Student: The target is bacterial large ribosomal subunit protein uL29: MKAKEIRDLTTAEIEQKIKSLKEELFNLRFQLATGQLENTARIRQVRKDIARMKTIIRERELAANK

The starting nanobody, numbered sequentially along its chain, is: QVQLVESGGGLVQPGGSLRLSCAASGFTGGYLYETWVRQAPGKGPEWIATIDLEGDTFYADSTKGRFTISRDNAKNTLYLQMTSLKPEDTALYYCARELEDSTSPYGFDYRGPGTQVTVSS

Modelled complex:
């Protein structure tokens, strides 16, 4: 998900997406650890998406606190 | 040394409730996640729930709304409250930890031996 698409979401919507992505990430990491997962590209993409979303929330927090 | 020990498993009827505990001891480093996992006979292991250092909780779709993960830091104990139990929940349940300094990008650094939960009439 691109940064421009994330910025169209409310902070509450972004937080919900982060929670969903973390749930996906835990499941994928467990599948990898137990040999059930063949492709790790999704794990890396999910981590990138979470990082982008956290950065945008942080930017909004800083803007609101000035 | 380091130990994770589960307890609280047993035989329950469908629709019943059960609370699992995971006592941790011997850990000297920080950790990121505490997790419950289950493995039914003849199936691969299944992630159930995770709680992070901030207390945020995460659940697999199969148990969301029925199971609750929690932690008592004073007792160094992780809990899994299970309700509305189904025969499909029959499995060995174990807890796991991922440490802050983990070198494993794929999984958990420690896990316990597990406690058996059997849901049968």
């Amino acid at each position: 998900m691109k940064a421009k698409e994330i910025r169209d979401l409310t902070t509450a919507e972004i937080e919900q997406k982060i929670k969903s992505l973390k749930e996906e990430l835990f499941n994928l990491r467990f599948q990898l650890a137990t040999g059930q997962l063949e492709n790790t590209a999704r794990i890396r993409q999910v981590r990138k998406d979470i990082a982008r979303m956290k950065t945008i929330i942080r930017e909004r927090e800083l803007a609101a606190n000035k | 040394q380091v130990q994770l020990v589960e307890s609280g498993g047993g035989l329950v009827q469908p629709g019943g409730s059960l609370r699992l505990s995971c006592a941790a001891s011997g850990f000297t480093g920080g950790y990121l996640y505490e997790t419950w996992v289950r493995q039914a006979p003849g199936k691969g292991p299944e992630w159930i729930a995770t709680i992070d250092l901030e207390g945020d909780t995460f659940y697999a779709d199969s148990t969301k709304g029925r199971f609750t993960i929690s932690r008592d830091n004073a007792k160094n104990t992780l809990y899994l409250q299970m309700t509305s139990l189904k025969p499909e929940d029959t499995a060995l349940y174990y807890c796991a930890r991922e440490l802050e300094d983990s070198t494993s990008p794929y999984g958990f650094d420690y896990r316990g031996p597990g406690t058996q939960v059997t849901v049968s009439s």

Tutor: Every structure and outcome here comes from computer prediction rather than laboratory measurement.

Student: Is the mutant with tryptophan in place of the binder's Phe108 an improvement or a regression?

Tutor: A predicted improvement, and it becomes the running best. Phe108, in CDR3, rests against target Phe30, whereas tryptophan finds no steady partner. The gain may be indirect: binder Val37 and Trp47 lose contacts, but Glu46 reaches target Phe30, Glu54 pairs with target Lys54, and Pro105 gains a backbone hydrogen bond to target Arg29.

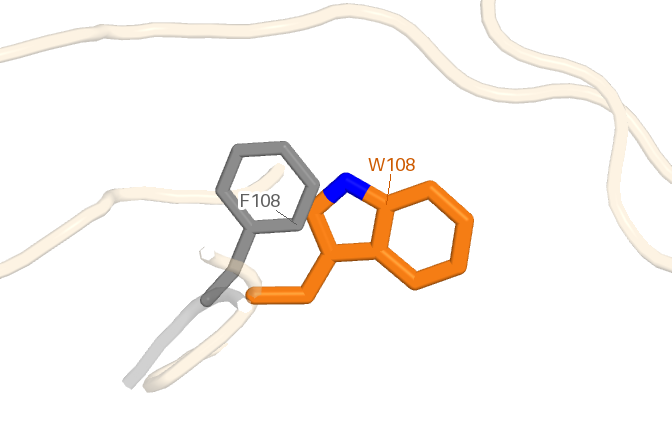
Tryptophan (orange) in place of Phe108 (gray), with the old binder laid onto the new pose and no target residue (otherwise blue) near enough to draw. In every panel, a dashed line is a polar contact in that particular model; a bond that most other predictions lack is treated as absent in the text.

Student: Does glutamine in place of both Glu54 and Pro105 help or hurt?

Tutor: It hurts predicted binding. Glu54, in CDR2, forms salt bridges with target Lys22 and Lys54, while Pro105 lies against target Leu32 and Thr40. The mutant cannot be placed reliably, and losing either the charge or the rigid ring could be responsible.

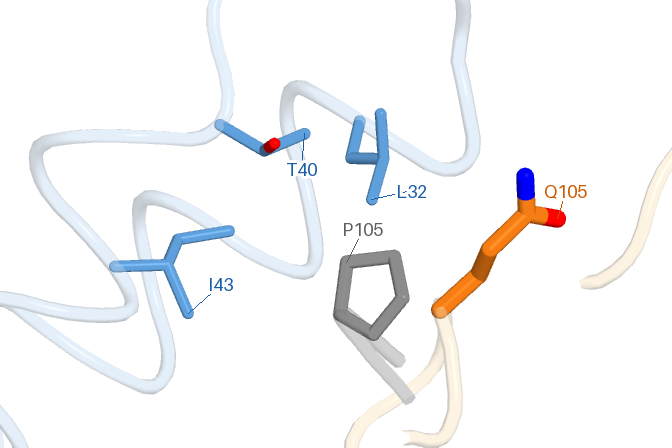
Glutamine in place of Pro105, overlaid on the earlier pose beside target Leu32, Thr40 and Ile43.

Student: True or false: with tyrosine in place of Leu32 and asparagine in place of Asp52, the binder falls behind the running best.

Tutor: True, it is predicted to bind far less well. Binder Leu32, in CDR1, only grazes target Arg47, while Asp52 forms a salt bridge with target Lys22. Added bulk or lost charge might matter, but the new arrangement is uncertain.

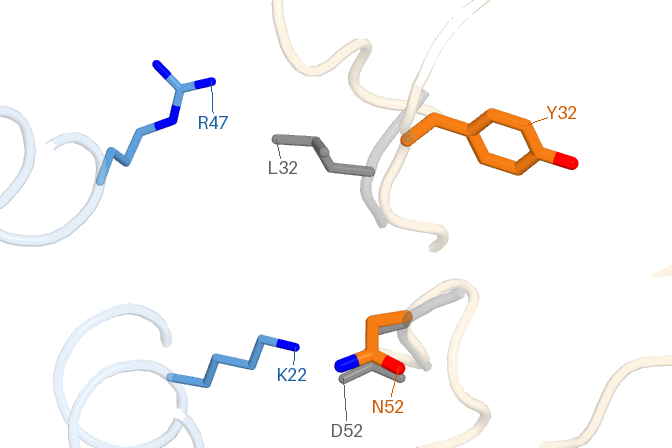
Tyrosine in place of Leu32 and asparagine in place of Asp52, overlaid on the earlier pose beside target Lys22 and Arg47.

Student: Does binding survive glutamate in place of both Asp56 and Gly107?

Tutor: Yes, it is predicted to be about the same, so the running best stays. Position 56 brushes target Lys22 as well as Lys19, and 107 loses its faint touch on target Arg29. The binder shifts, with gains and losses that may cancel.

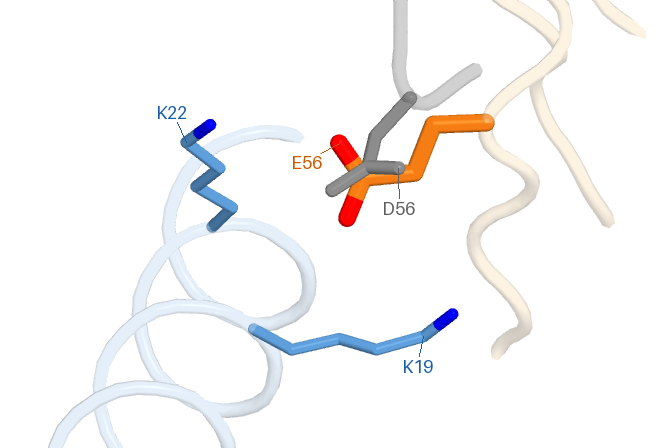
Glutamate in place of Asp56, with target Lys19 and Lys22.

Student: Do isoleucine in place of Tyr33 and leucine in place of Tyr106 improve or worsen binding?

Tutor: They worsen it in the prediction. Tyr33 meets target Lys22 and Phe26; Tyr106 meets target Leu32 and Ala33, with a backbone hydrogen bond to Arg29. No dependable pose emerges, perhaps because branched side chains cover these surfaces less well than rings.

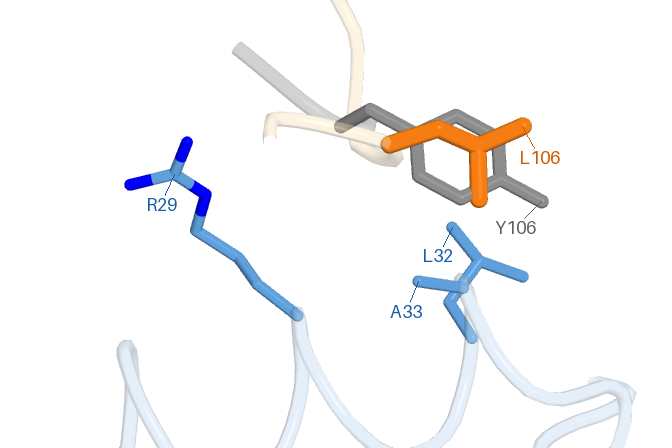
Leucine in place of Tyr106, with target Arg29, Leu32 and Ala33.

Student: Is tyrosine in place of both Thr50 and Gly107 an improvement or a regression?

Tutor: A predicted regression. Thr50, in CDR2, sits against target Phe26, and Gly107 skims target Arg29. Large rings could crowd either spot, though the mutant's placement is unresolved.

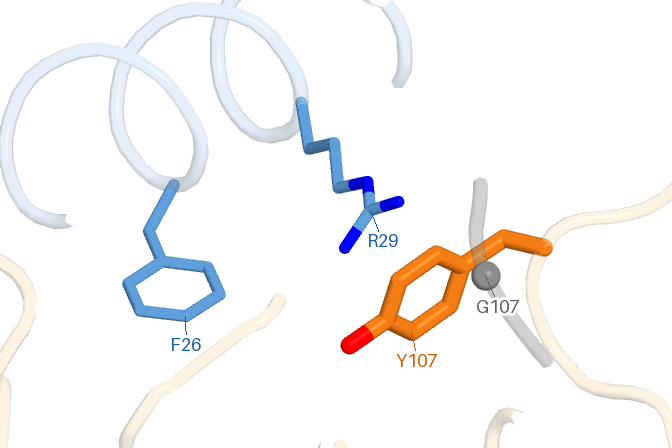
Tyrosine in place of Gly107, overlaid on the earlier pose beside target Phe26 and Arg29.

Student: Do phenylalanine in place of Tyr33 and methionine in place of Thr50 help or hurt?

Tutor: They hurt modelled binding. Both original residues touch target Phe26, so the pair may disturb the fit around that ring. Without a trustworthy pose or separate mutants, neither takes the blame.

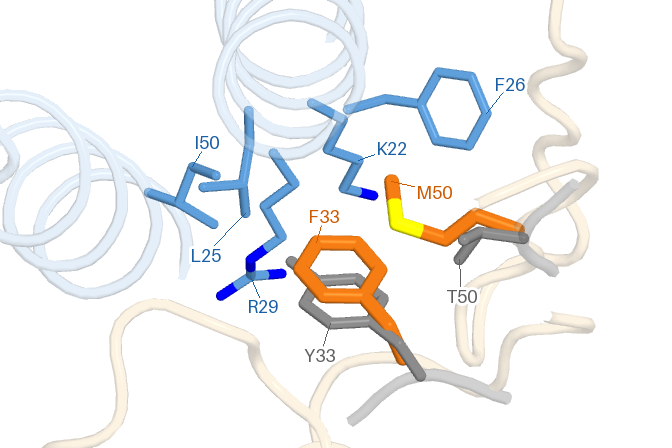
Phenylalanine in place of Tyr33 and methionine in place of Thr50, with target Lys22, Leu25, Phe26, Arg29 and Ile50.

Student: True or false: aspartate in place of Glu54 and tyrosine in place of Phe58 weaken binding.

Tutor: True, as predicted here. Aspartate shortens the side chain that reaches target Lys22 and Lys54. Tyrosine adds a hydroxyl to a CDR2 ring nestled against target Lys22, Glu23 and Phe26. Either could spoil the fit, but the new contacts are uncertain.

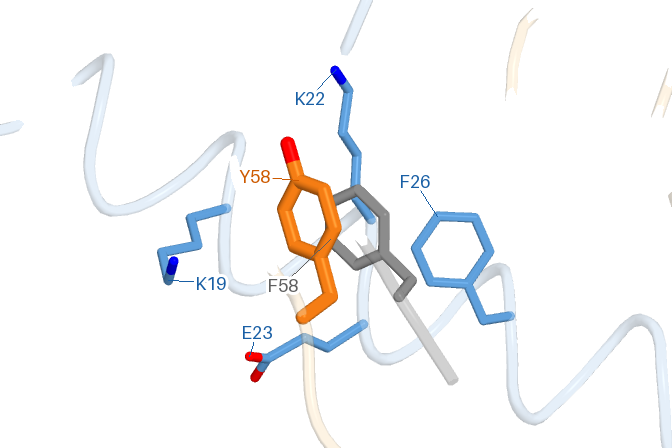
Tyrosine in place of Phe58, with target Lys19, Lys22, Glu23 and Phe26.

Student: Does binding survive arginine in place of Ser104 and phenylalanine in place of Tyr106?

Tutor: Yes, and predicted binding improves greatly, making this the running best. Ser104 grazes target Arg29, while arginine has no lasting contact. The ring at 106 moves from target Leu32 and Ala33 onto Phe26, Arg29 and Phe30. The binder shifts, giving up some contacts with target Lys22 as framework Val37 and Pro45 settle on target Phe30. Shedding the hydroxyl plausibly suits this greasy patch, although arginine may contribute too.

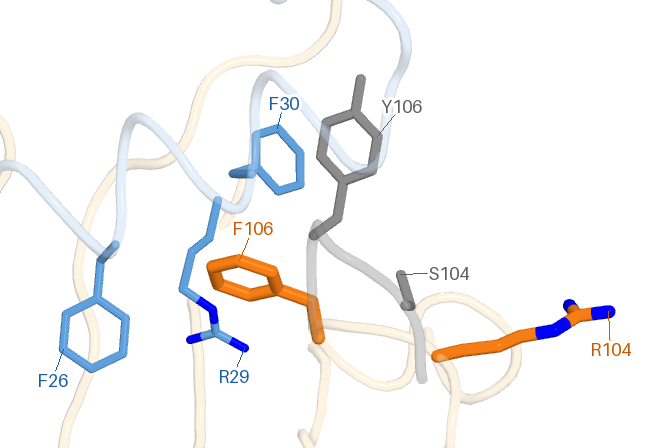
Arginine in place of Ser104 and phenylalanine in place of Tyr106, with the old binder laid onto the new pose beside target Phe26, Arg29 and Phe30.

Student: Do phenylalanine in place of Tyr33 and glycine in place of Leu99 improve or worsen binding?

Tutor: They worsen predicted binding sharply, leaving no reliable pose. Tyr33 touches target Phe26, while Leu99 has no steady target partner. Glycine might loosen CDR3, but the contacts do not settle the cause.

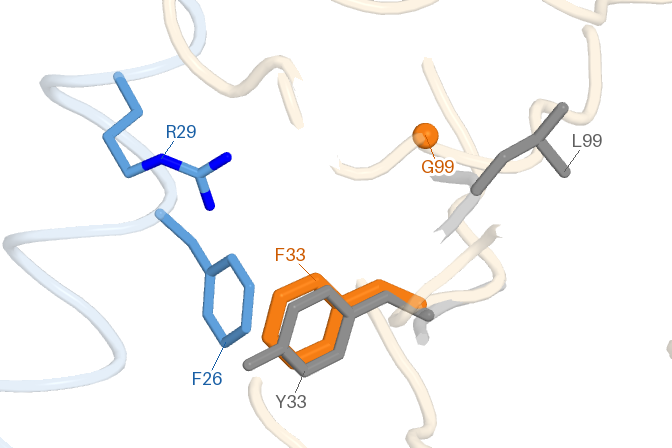
Phenylalanine in place of Tyr33 and glycine in place of Leu99, overlaid on the earlier pose beside target Phe26 and Arg29.

Student: Is methionine in place of Thr50, with tyrosine in place of Phe106, an improvement or a regression?

Tutor: A large predicted regression. Methionine keeps the contact with target Phe26, but the ring at 106 leaves target Phe26 and Phe30, merely brushing Arg29 and Ala33. The binder shifts and loses backbone hydrogen bonds to target Lys19 and Gln36. This fits an unwelcome hydroxyl, without clearing methionine.

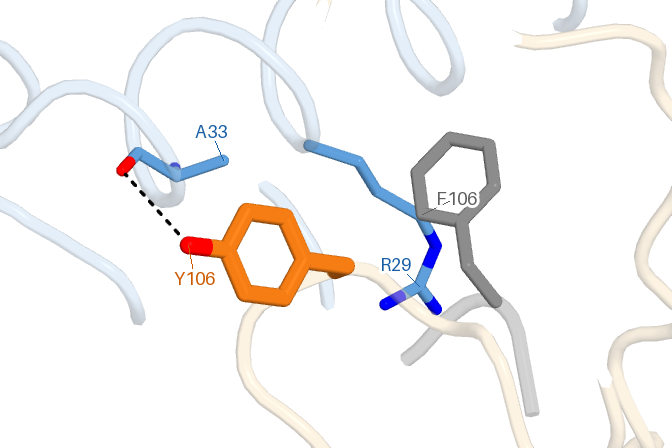
Tyrosine in place of Phe106, with the old binder laid onto the new pose beside target Arg29 and Ala33.

Student: Do aspartate in place of Phe58 and alanine in place of Pro105 help or hurt?

Tutor: They hurt predicted binding badly. Phe58 spans target Lys19, Lys22, Glu23 and Phe26, and Pro105 touches target Ala33. The mutant has no convincing placement. Aspartate removes a broad ring and could repel target Glu23, while alanine may relax the loop.

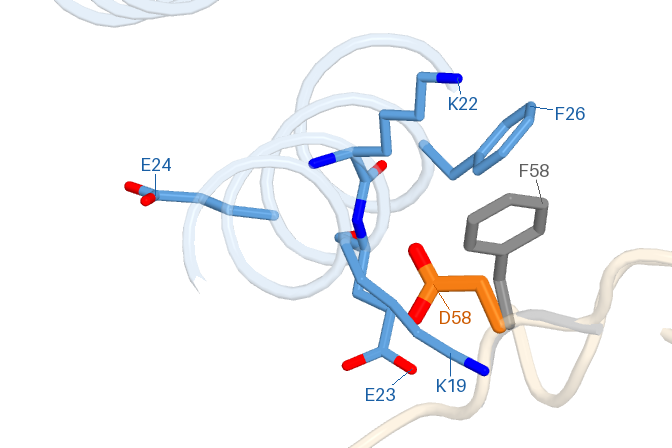
Aspartate in place of Phe58, overlaid on the earlier pose beside target Lys19, Lys22, Glu23, Glu24 and Phe26.

Student: True or false: with phenylalanine in place of both Tyr33 and Trp108, the binder no longer matches the running best.

Tutor: True, computed binding is much weaker. Tyr33 contacts target Phe26, and in the running best Trp108 now lies against target Phe30. A smaller ring at 108 may support that arrangement less well, though the mutant's pose is unclear.

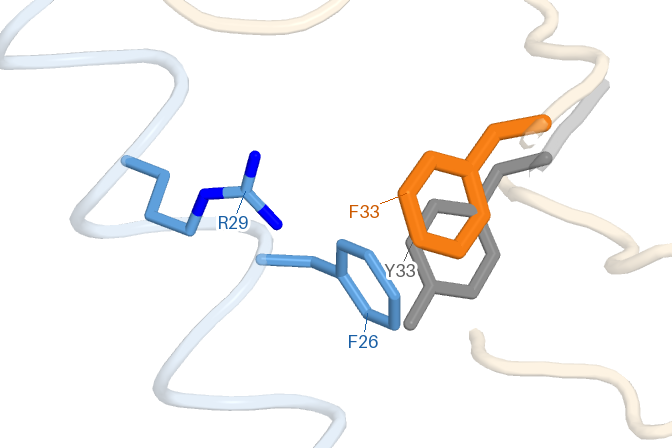
Phenylalanine in place of Tyr33, with target Phe26 and Arg29.

Student: Does binding survive phenylalanine in place of Tyr33 and glycine in place of Asp101?

Tutor: Yes, it is predicted to improve, and both substitutions join the running best. Position 33 still meets target Phe26, and 101 has no stable contact before or after. Binder Glu98 even loses its salt bridge to target Arg29, so contacts do not explain the gain. Phe33 is acceptable here, suggesting that its earlier partners contribute to those losses.

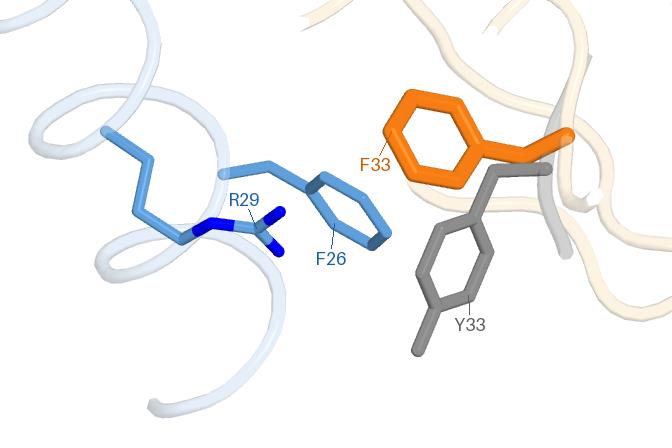
Phenylalanine in place of Tyr33, beside target Phe26 and Arg29.

Student: Do tyrosine in place of Phe106 and phenylalanine in place of Trp108 improve or worsen binding?

Tutor: They greatly worsen predicted binding. Yet 106 still touches target Phe26, Arg29 and Phe30, and 108 keeps target Phe30 and Thr34 while adding Ala33. The contacts offer little explanation; burying a hydroxyl or shrinking the ring may be costly.

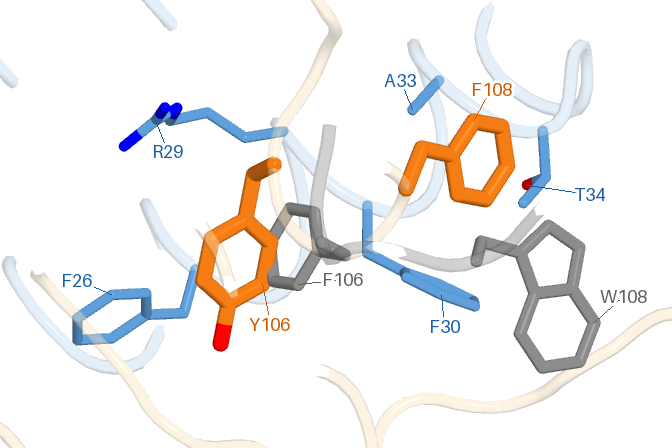
Tyrosine in place of Phe106 and phenylalanine in place of Trp108, with target Phe26, Arg29, Phe30, Ala33 and Thr34.

Student: Is glutamine in place of Tyr59, with tyrosine in place of Trp108, an improvement or a regression?

Tutor: A large regression in predicted binding. Position 59 keeps its backbone hydrogen bond to target Glu23, but 108 gives up target Phe30 and Thr34 and only skims Ala33. That lost packing seems the likelier cause, and it comes despite binder Glu98 regaining its salt bridge.

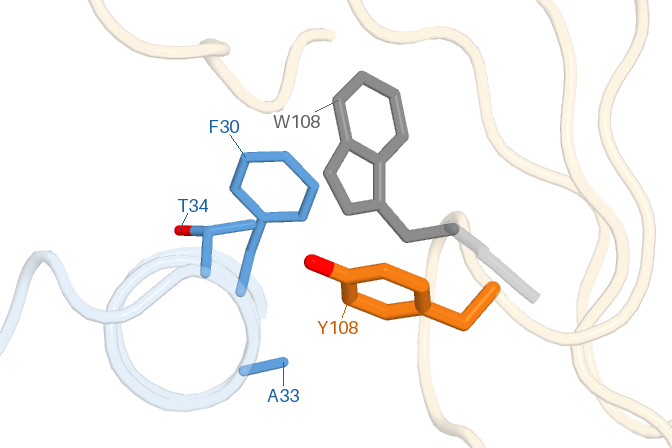
Tyrosine in place of Trp108, with target Phe30, Ala33 and Thr34.

Student: Which design is best overall?

Tutor: The one carrying Phe33, Gly101, Arg104, Phe106 and Trp108: QVQLVESGGGLVQPGGSLRLSCAASGFTGGYLFETWVRQAPGKGPEWIATIDLEGDTFYADSTKGRFTISRDNAKNTLYLQMTSLKPEDTALYYCARELEGSTRPFGWDYRGPGTQVTVSS

It is predicted to bind far better than the start, with moderate confidence in its interface.

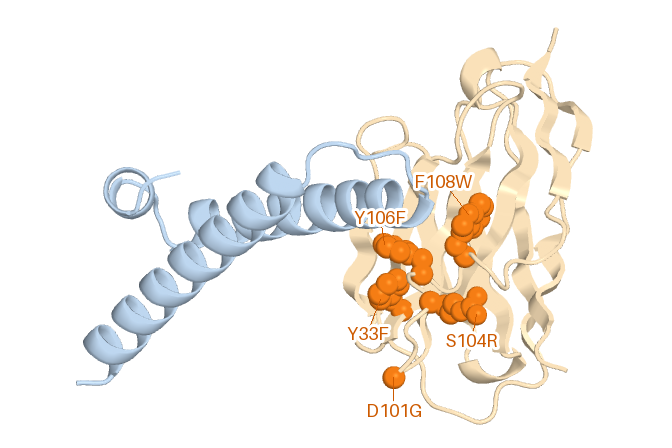
The final complex, with the target pale blue, the binder pale orange and the changed side chains as orange spheres.

Student: What does this target want from a binder?

Tutor: The predictions favor nonpolar packing around the target's helical Phe26 and Phe30. Binder Phe33, Thr50 and Phe58 meet the first, Val37, Pro45 and Trp108 meet the second, and Trp47 and Phe106 span both. Around them, binder Pro45, Thr57 and Tyr59 make backbone hydrogen bonds, and Lys64 pairs with target Glu23.

They favor tryptophan at 108, phenylalanine at 58 and 106, an aromatic ring at 33 and compact threonine at 50. They disfavor smaller rings at 108, hydroxyls at 58 or 106, negative charge at 58 and bulk at 50. Only tryptophan over phenylalanine at 108 is tested alone; the other preferences are inferred from paired substitutions.